Interviewer: What surface does the binder cover on this target, the bacterial enzyme dTDP-4-dehydrorhamnose 3,5-epimerase?

Designer: A patch of strands and neighbouring loops, mixing hydrophobic side chains with histidines and charged groups. The structures and outcomes here are all computed predictions, plausible but unverified by measurement.

Interviewer: The target's sequence is MIDGLRVLPLVQHCDDRGRVMEILRQDDPHFPGFGQAYFSSIYPGVVKAWHAHQKQTDCISIIHGMAKIAFFDDRPGSPTKGKTHSLVVGEHHRVLIQIPPGVFHGFKAISPEEVLLINLPSEPYDRKNPDEIRRPWNDPSIGFDWETKFR

The starting binder, a 71-residue minibinder, is SAMSRDDYLELIEQVREYADGMDAADRRRYRRDLRELQRQARAGLAGERAFQRNLPRVVNRGAEAYWEAQR

Co-folded model of the target and the binder:
Amino acid sequence: MIDGLRVLPLVQHCDDRGRVMEILRQDDPHFPGFGQAYFSSIYPGVVKAWHAHQKQTDCISIIHGMAKIAFFDDRPGSPTKGKTHSLVVGEHHRVLIQIPPGVFHGFKAISPEEVLLINLPSEPYDRKNPDEIRRPWNDPSIGFDWETKFR
Amino acid sequence: SAMSRDDYLELIEQVREYADGMDAADRRRYRRDLRELQRQARAGLAGERAFQRNLPRVVNRGAEAYWEAQR
Repeated sequence: MIDGLRVLPLVQHCDDRGRVMEILRQDDPHFPGFGQAYFSSIYPGVVKAWHAHQKQTDCISIIHGMAKIAFFDDRPGSPTKGKTHSLVVGEHHRVLIQIPPGVFHGFKAISPEEVLLINLPSEPYDRKNPDEIRRPWNDPSIGFDWETKFR
Repeated sequence: SAMSRDDYLELIEQVREYADGMDAADRRRYRRDLRELQRQARAGLAGERAFQRNLPRVVNRGAEAYWEAQR
């Protein structure tokens, strides 16, 4: 779909005390290195897009609520340059999403619950020299429609 | 902002690929269960209870099959 993007299903194990879901292991073949761990949230209906990083690989999972995540590939020389792709993910479709450097991405919270996500990027955040590129969520040159229409 | 029918139908289409890691009998059952989920999603309120009950079981079966195929 988008070159280098990985979408890996996650399995949640539940019992009478609670639940556990492994997200990323150091011995996973797809482990890109550890930089930091953080969570963030998205209020219902809010779109947070578009972001890209030049060095880090993002490893993202939606742990509460449901989100639409979307991708736009603007990488020079990419076989998928100019393409968009989206996924409906979260409590009903638990995945780890690995986003390679240079791929723009964003989220829309599509559940009534606040969306919570965990990210395990391969690089730590550098406050002095942030590894971020941003474009407006409604950028017409991307042309992505955040409203779902099944085709 | 609740999940729409179209959001659920998109999700069902995305998890269809987990069938690729299954043997023929499991693949046929999984695809049948996905078609039933689609019918339940399209039925709106009338299908919602069955859909919400069945969705996690079917999706988890797909996820487990994906990882089993990696061994």

How do they meet?

Designer: The binder's opening loop lies by the target's Met66 and Ile110. Its first helix runs from the target's Phe150 across Val88 to His93, and its third helix covers the target's His92, His93 and the stretch from Leu8 to Val11. Each round mutates the incumbent, the best binder so far.

Interviewer: Is predicted binding better after Glu13 to Asp, in the first helix?

Designer: Not better; about unchanged, so the incumbent stays. Glu13 rests against the target's Phe150, whereas the shorter aspartate has no steady partner. That contact seems dispensable.

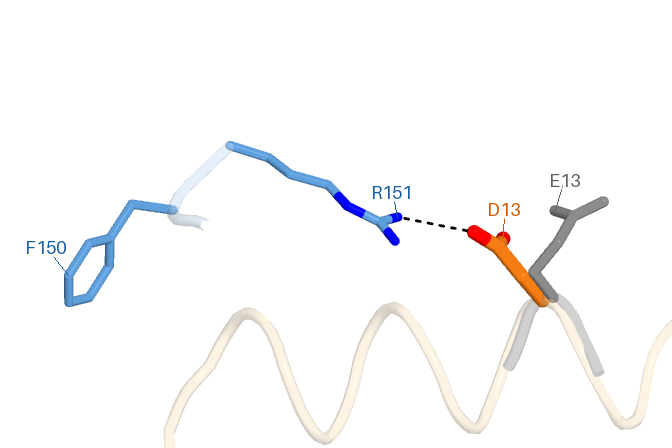
Glu13 to Asp near the target's Phe150 and Arg151, with the old side chain gray, the new one orange and target residues blue. In every panel, a dashed line is a polar contact in that particular model; the text goes by what most predictions agree on, which may be fewer bonds.

Interviewer: Is modelled binding impaired by Met3 to Ile in the opening loop, with Arg5 to Glu in the first helix?

Designer: Not at all; it's enhanced, and both carry forward. Ile3 keeps methionine's contacts with the target's Met66 and Ile110 and adds Ser111, though a backbone hydrogen bond to Ile110 goes. The binder's Ser1 gains one to the target's His92. Residue 5 has no steady partner either way. The branched isoleucine may fit more snugly, but neither mutation is tested alone.

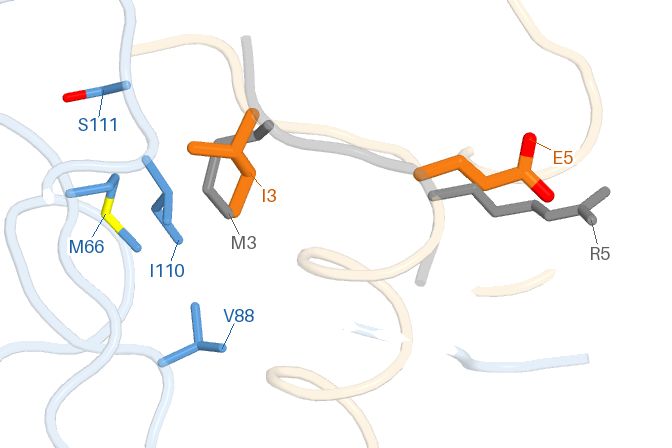
Met3 to Ile and Arg5 to Glu, with the target's Met66, Val88, Ile110 and Ser111.

Interviewer: Does Glu10 to Asp, in the first helix, retain, exceed or fall short of the incumbent's predicted binding?

Designer: It falls far short. Glu10 forms a salt bridge with the target's Lys68 and lies against Val88. Aspartate loses the bridge and only grazes Val88, while the binder's Gln14 loses its hydrogen bond to the target's Ser86. The charge is the same, so reach is probably what matters.

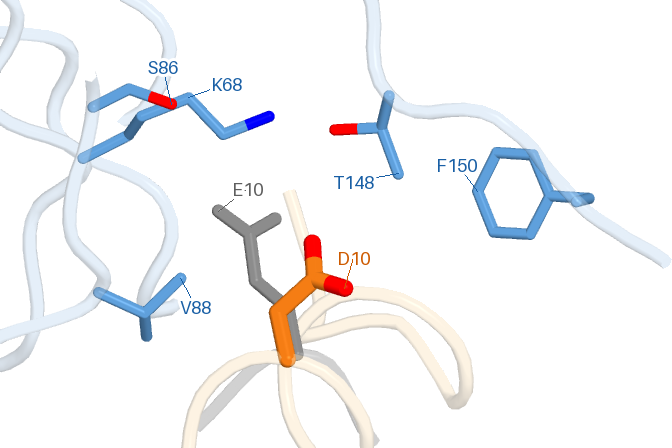
Glu10 to Asp, with the target's Lys68, Ser86 and Val88.

Interviewer: Should Glu10 to Pro with Tyr18 to Val, both in the first helix, be expected to bind worse than the incumbent?

Designer: Yes, far worse, and the model cannot place this variant reliably. Proline removes the charge facing the target's Lys68 and tends to disrupt helices. Valine lacks the ring and hydroxyl with which Tyr18 touches the target's Pro9 and hydrogen-bonds to His93. Either could be responsible.

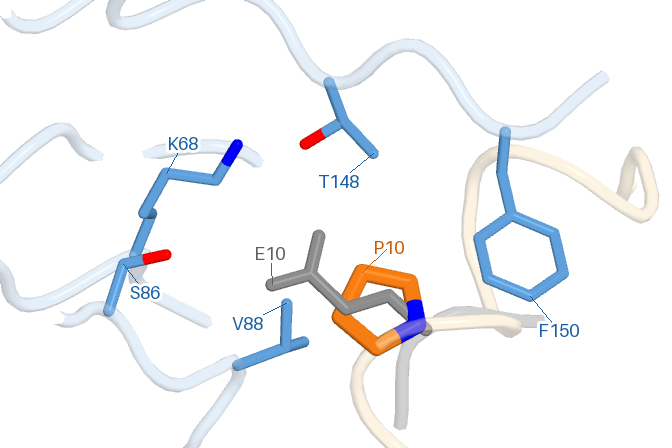
Glu10 to Pro, laid onto the earlier design's pose, with the target's Lys68 and Val88.

Interviewer: Does predicted binding improve with Ile3 back to Met, plus Tyr66 to Trp in the third helix?

Designer: No, it's worse. Met3 regains the backbone bond to the target's Ile110 but gives up Ser111. Trp66 touches the target's Leu8 and Pro9 as tyrosine does, yet the binder's Trp67 loses Leu8. Two bulky rings may crowd each other, though the reversion could equally be the cost.

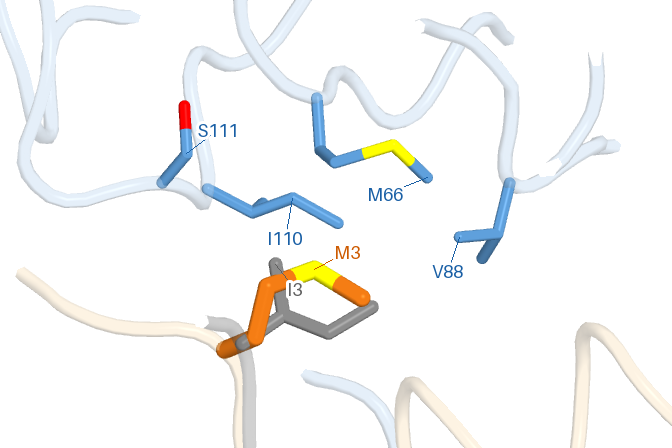
Ile3 to Met, with the target's Met66, Ile110 and Ser111.

Interviewer: Do Tyr8 to Lys, in the first helix, and Tyr66 to Asp impair modelled binding?

Designer: Yes, severely. Tyr8 leans on the target's His92 and hydrogen-bonds to it, while Tyr66 covers the target's Leu8 and Pro9. Neither replacement finds a steady partner. Charged groups are probably poor substitutes for these broad rings, although their shares of the loss are unknown.

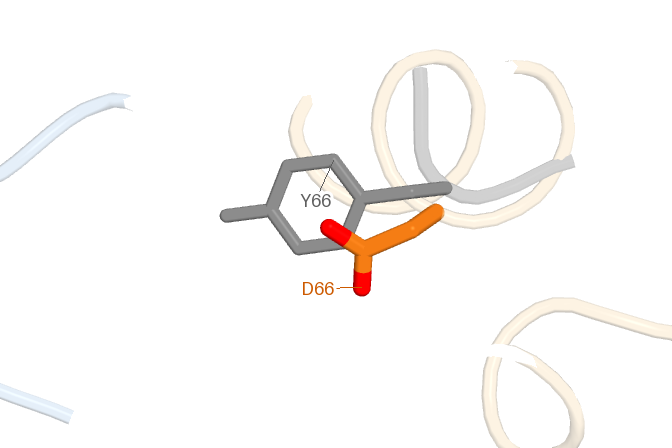
Tyr66 to Asp, with the old binder laid onto the new pose and no target residue close enough to draw.

Interviewer: Does Asn60 to Gln, in the third helix, match, exceed or trail the incumbent's computed binding?

Designer: It exceeds it and becomes the incumbent. Asn60 only brushes the target's Gln12. One methylene longer, Gln60 hydrogen-bonds to that residue's backbone and settles against the target's Val11. The extra length apparently brings the amide within reach.

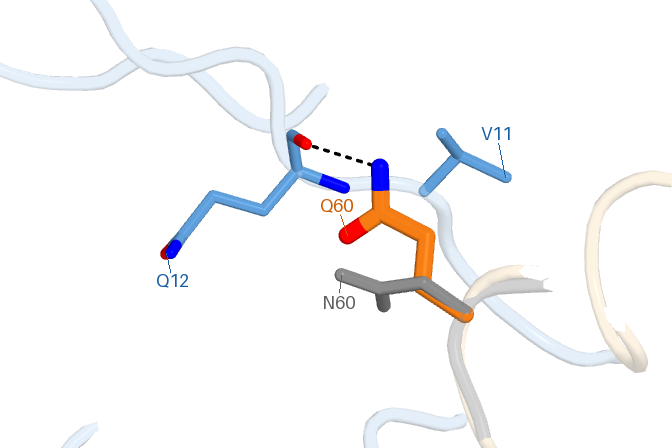
Asn60 to Gln, with the target's Val11 and Gln12.

Interviewer: Should we expect weaker binding from Ala2 to Gly in the opening loop, with Pro56 to Arg in the third helix?

Designer: No, it should bind better, and both are kept. Pro56 has no steady partner, but Arg56 lies along the target's Glu91 and His92, forming a salt bridge with the first and a hydrogen bond with the second. The binder's Gln52 and Val59 gain contacts with the target's His92 and His93 respectively, while Ser1 lets go. Residue 2 only skims the target either way. Removing proline may also steady the helix, but neither mutation is isolated.

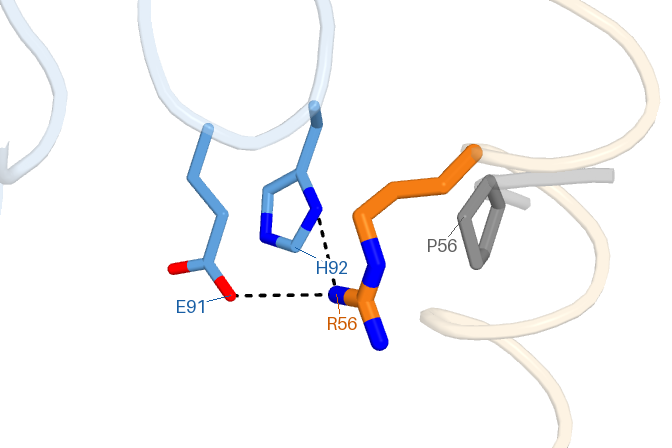
Pro56 to Arg, with the target's Glu91 and His92.

Interviewer: Is predicted binding better after Glu13 to Ala with Val59 to Leu, in the third helix?

Designer: No, it's worse. Ala13 still meets the target's Phe150, and Leu59 still meets His93. However, the binder's Arg56 loses its salt bridge and its Leu11 leaves the target's His92. The larger leucine may nudge its neighbours, though this pair alone cannot establish that.

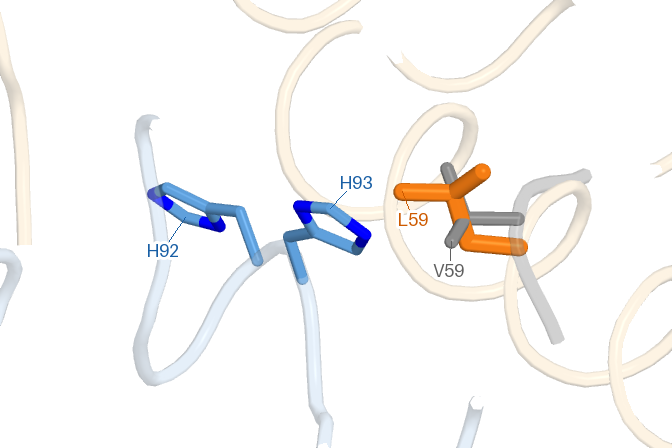
Val59 to Leu, with the target's His92 and His93.

Interviewer: Is modelled binding impaired by Glu10 to Lys with Gln14 to His, both in the first helix?

Designer: Yes, greatly. Lys10 keeps a hydrogen bond to the target's Ser86 but loses the salt bridge, bringing positive charge toward Lys68. Gln14 hydrogen-bonds to the backbone of the target's Ser86 and Val88; His14 loses those bonds, though it touches Val7, Leu87 and His93. Both charge reversal and the missing amide plausibly hurt.

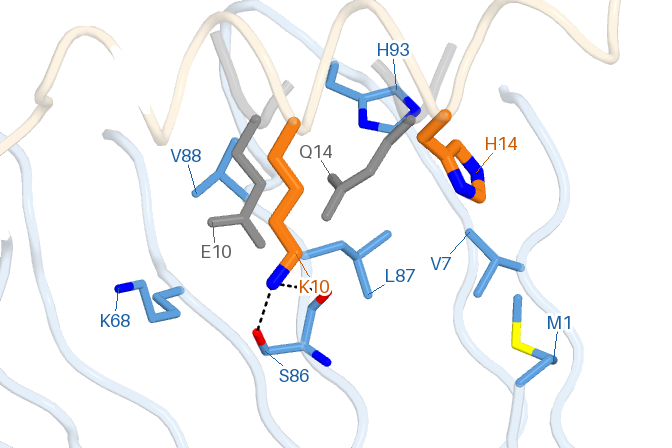
Gln14 to His and Glu10 to Lys, with the target's Lys68, Ser86, Leu87 and Val88.

Interviewer: With Leu55 to Ser and Ala63 to Phe, both in the third helix, is predicted binding retained, raised or lowered?

Designer: Lowered sharply, with no trustworthy placement of the binder. In the incumbent, Leu55 rests on the target's His92 and Ala63 on Pro9. Serine gives up hydrophobic surface, and phenylalanine may be too large for alanine's space. Both explanations are guesses.

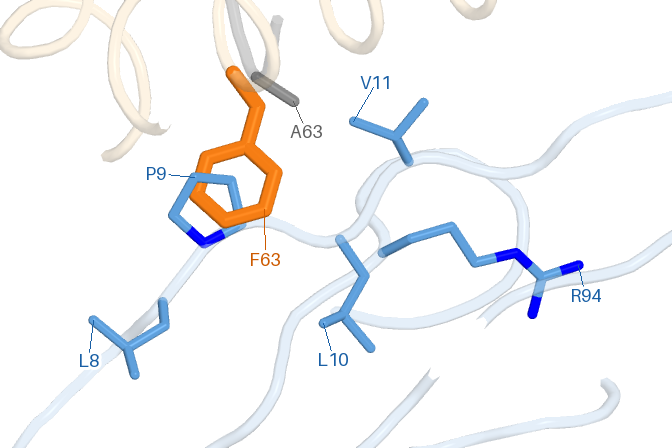
Ala63 to Phe, laid onto the earlier design's pose, with the target's Leu8, Pro9 and Val11.

Interviewer: Is Gln60 to Ser expected to bind worse than the incumbent?

Designer: Yes, worse. Serine keeps neither glutamine's contact with the target's Val11 nor its bond to the Gln12 backbone. As with asparagine, polarity without length seems insufficient.

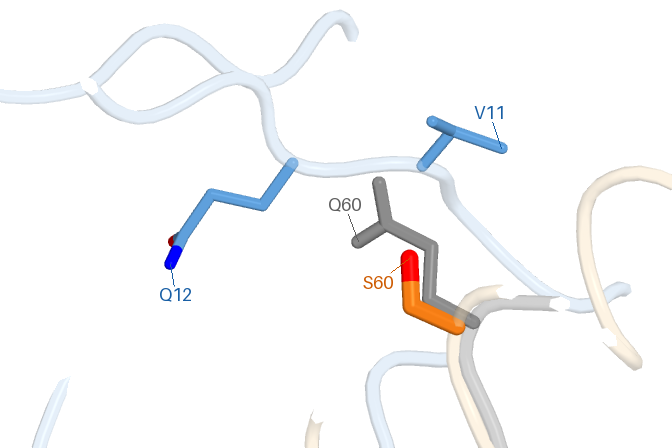
Gln60 to Ser, with the target's Val11 and Gln12.

Interviewer: Is computed binding better after Ile3 to Gln with Gln60 to Trp?

Designer: No, far worse, and the complex is too uncertain to read contacts from. Glutamine puts a polar group where Ile3 meets the target's Met66, and tryptophan replaces the amide bonded to the target's Gln12 with a bulky ring. Either might unseat the binder.

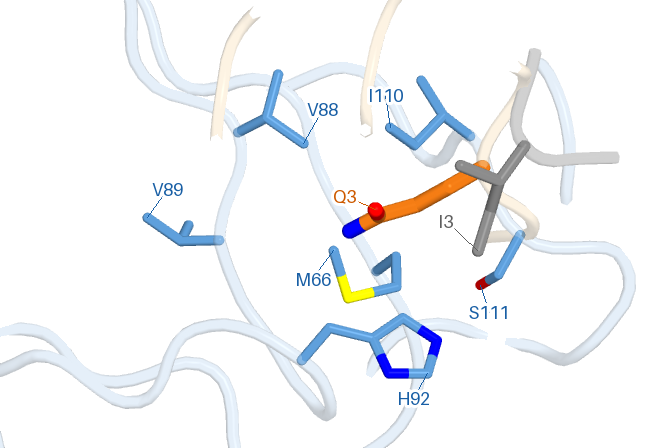
Ile3 to Gln, laid onto the earlier design's pose, with the target's Met66, Ile110 and Ser111.

Interviewer: Does Leu9 to Glu, in the first helix, impair predicted binding?

Designer: Yes, badly. Leu9 sits against the target's Phe150, which glutamate scarcely reaches, and new hydrogen bonds from the binder's Ser1 don't compensate. This lone mutation suggests that the aromatic ring needs a hydrophobic partner here.

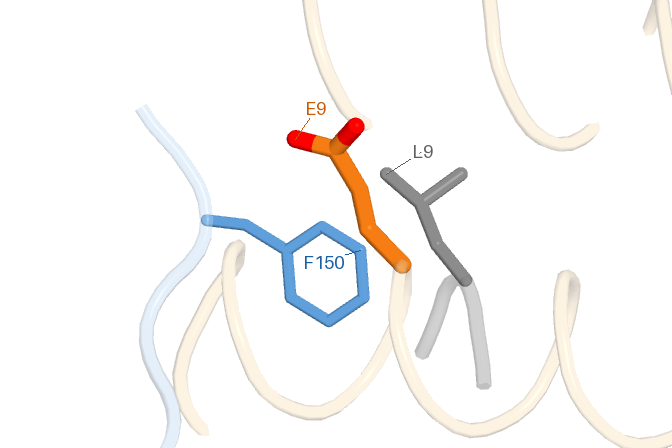
Leu9 to Glu, with the target's Phe150.

Interviewer: Does Glu13 to Ala alone retain, exceed or fall short of the incumbent's modelled binding?

Designer: It retains it, and the incumbent stands. Alanine still touches the target's Phe150, so glutamate's charge seems unnecessary. That points to Leu59 as the likely problem in the earlier pair.

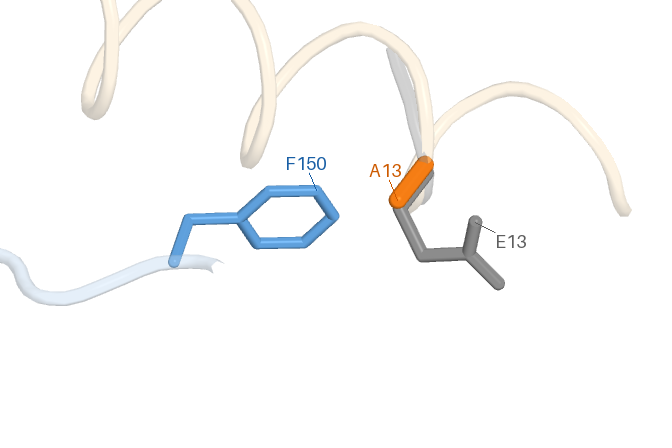
Glu13 to Ala, with the target's Phe150.

Interviewer: Should Asp6 to His, early in the first helix, weaken predicted binding?

Designer: No, it's about the same, so Asp6 stays. Histidine trades the target's Thr148 and Phe150 for Lys149. The binder's Leu9 and Glu13 also leave Phe150, while its Ser4 arrives there. This loop may accept different arrangements, which cautions that lost contact alone may not explain the cost of Leu9 to Glu.

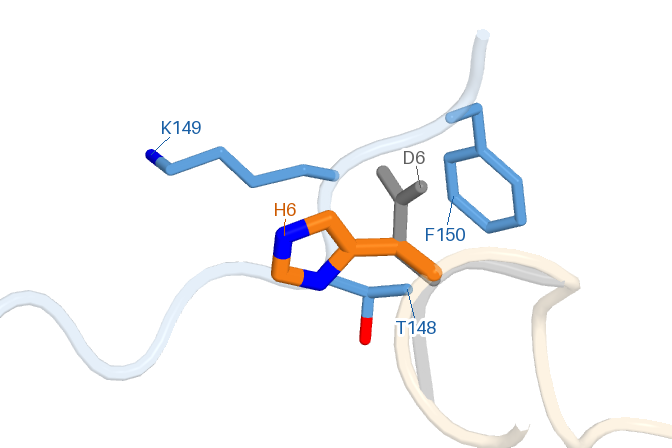
Asp6 to His, with the target's Thr148, Lys149 and Phe150.

Interviewer: Is predicted binding better after Arg56 to Asn?

Designer: Not better; roughly unchanged, and Arg56 remains. Asparagine loses the salt bridge to the target's Glu91 but still touches and hydrogen-bonds to His92. The bridge therefore looks optional; engaging His92, or simply lacking proline, may matter more.

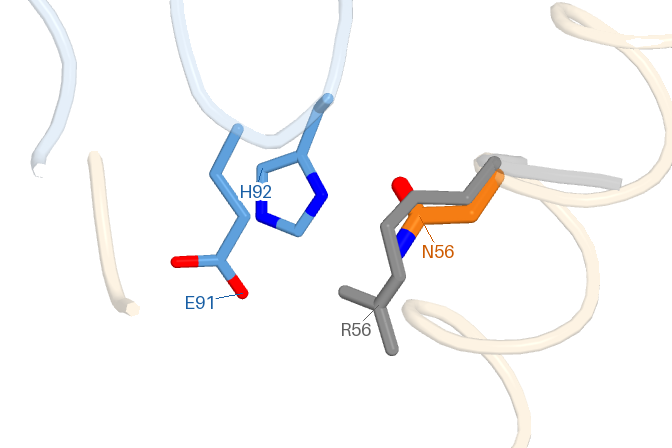
Arg56 to Asn, with the target's Glu91 and His92.

Interviewer: Is modelled binding impaired by Asp6 to His with Leu11 to Phe, in the first helix?

Designer: Yes, heavily, and the model finds no dependable arrangement. Since His6 alone is tolerated, Phe11 is the likely cause. Leu11 nestles among the target's Val88, His92 and His93, where a larger, rigid ring probably cannot fit.

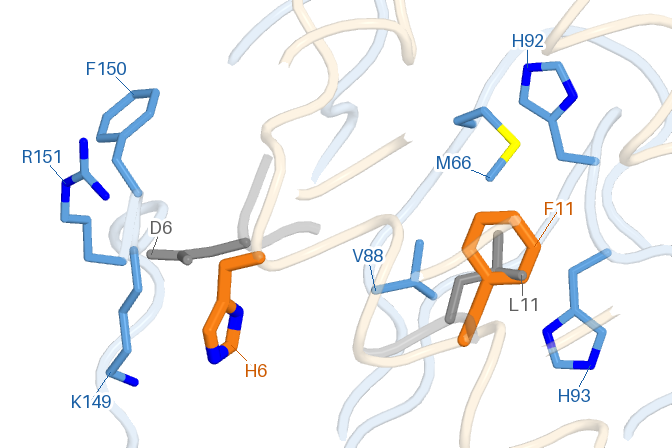
Leu11 to Phe and Asp6 to His, with the target's Val88, His92, His93 and Phe150.

Interviewer: Which design comes out best overall?

Designer: The one carrying Ala2 to Gly, Met3 to Ile, Arg5 to Glu, Pro56 to Arg and Asn60 to Gln. It is predicted to bind far better than the start, with a confidently modelled interface. Its sequence is SGISEDDYLELIEQVREYADGMDAADRRRYRRDLRELQRQARAGLAGERAFQRNLRRVVQRGAEAYWEAQR

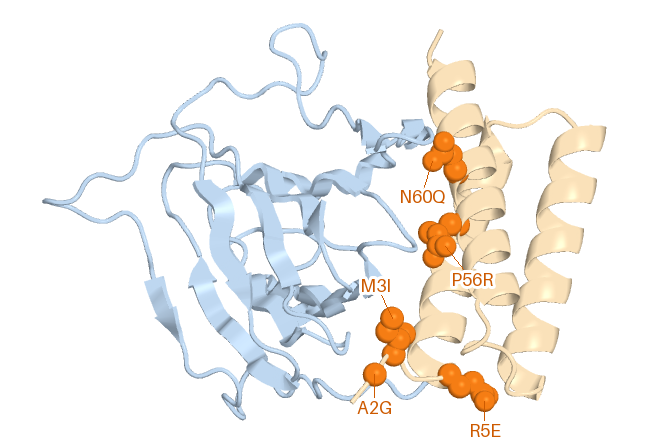
The final complex, with the target pale blue, the binder pale orange and side chains that differ from the start as orange spheres.

Interviewer: What does this target want from a binder?

Designer: The predictions favor side chains with the right reach: Glu10 for the target's Lys68, and Gln60 for its Val11 and Gln12 backbone. They favor hydrophobic Leu9 beside the target's Phe150, with Leu11 and Val59 of modest size against its His93. Binder position 56 does well with arginine or asparagine engaging the target's His92, while positions 6 and 13 tolerate the substitutions tried.

Evidence from paired mutations, which is less certain, favors keeping the binder's Gln14 against the target's strand backbone, Ile3, Leu55, small Ala63, and the tyrosines at 8, 18 and 66. The predictions argue against shortening binder residues 10 or 60, putting charge at 9, reversing the charge at 10, or adding bulk at 11 and 59.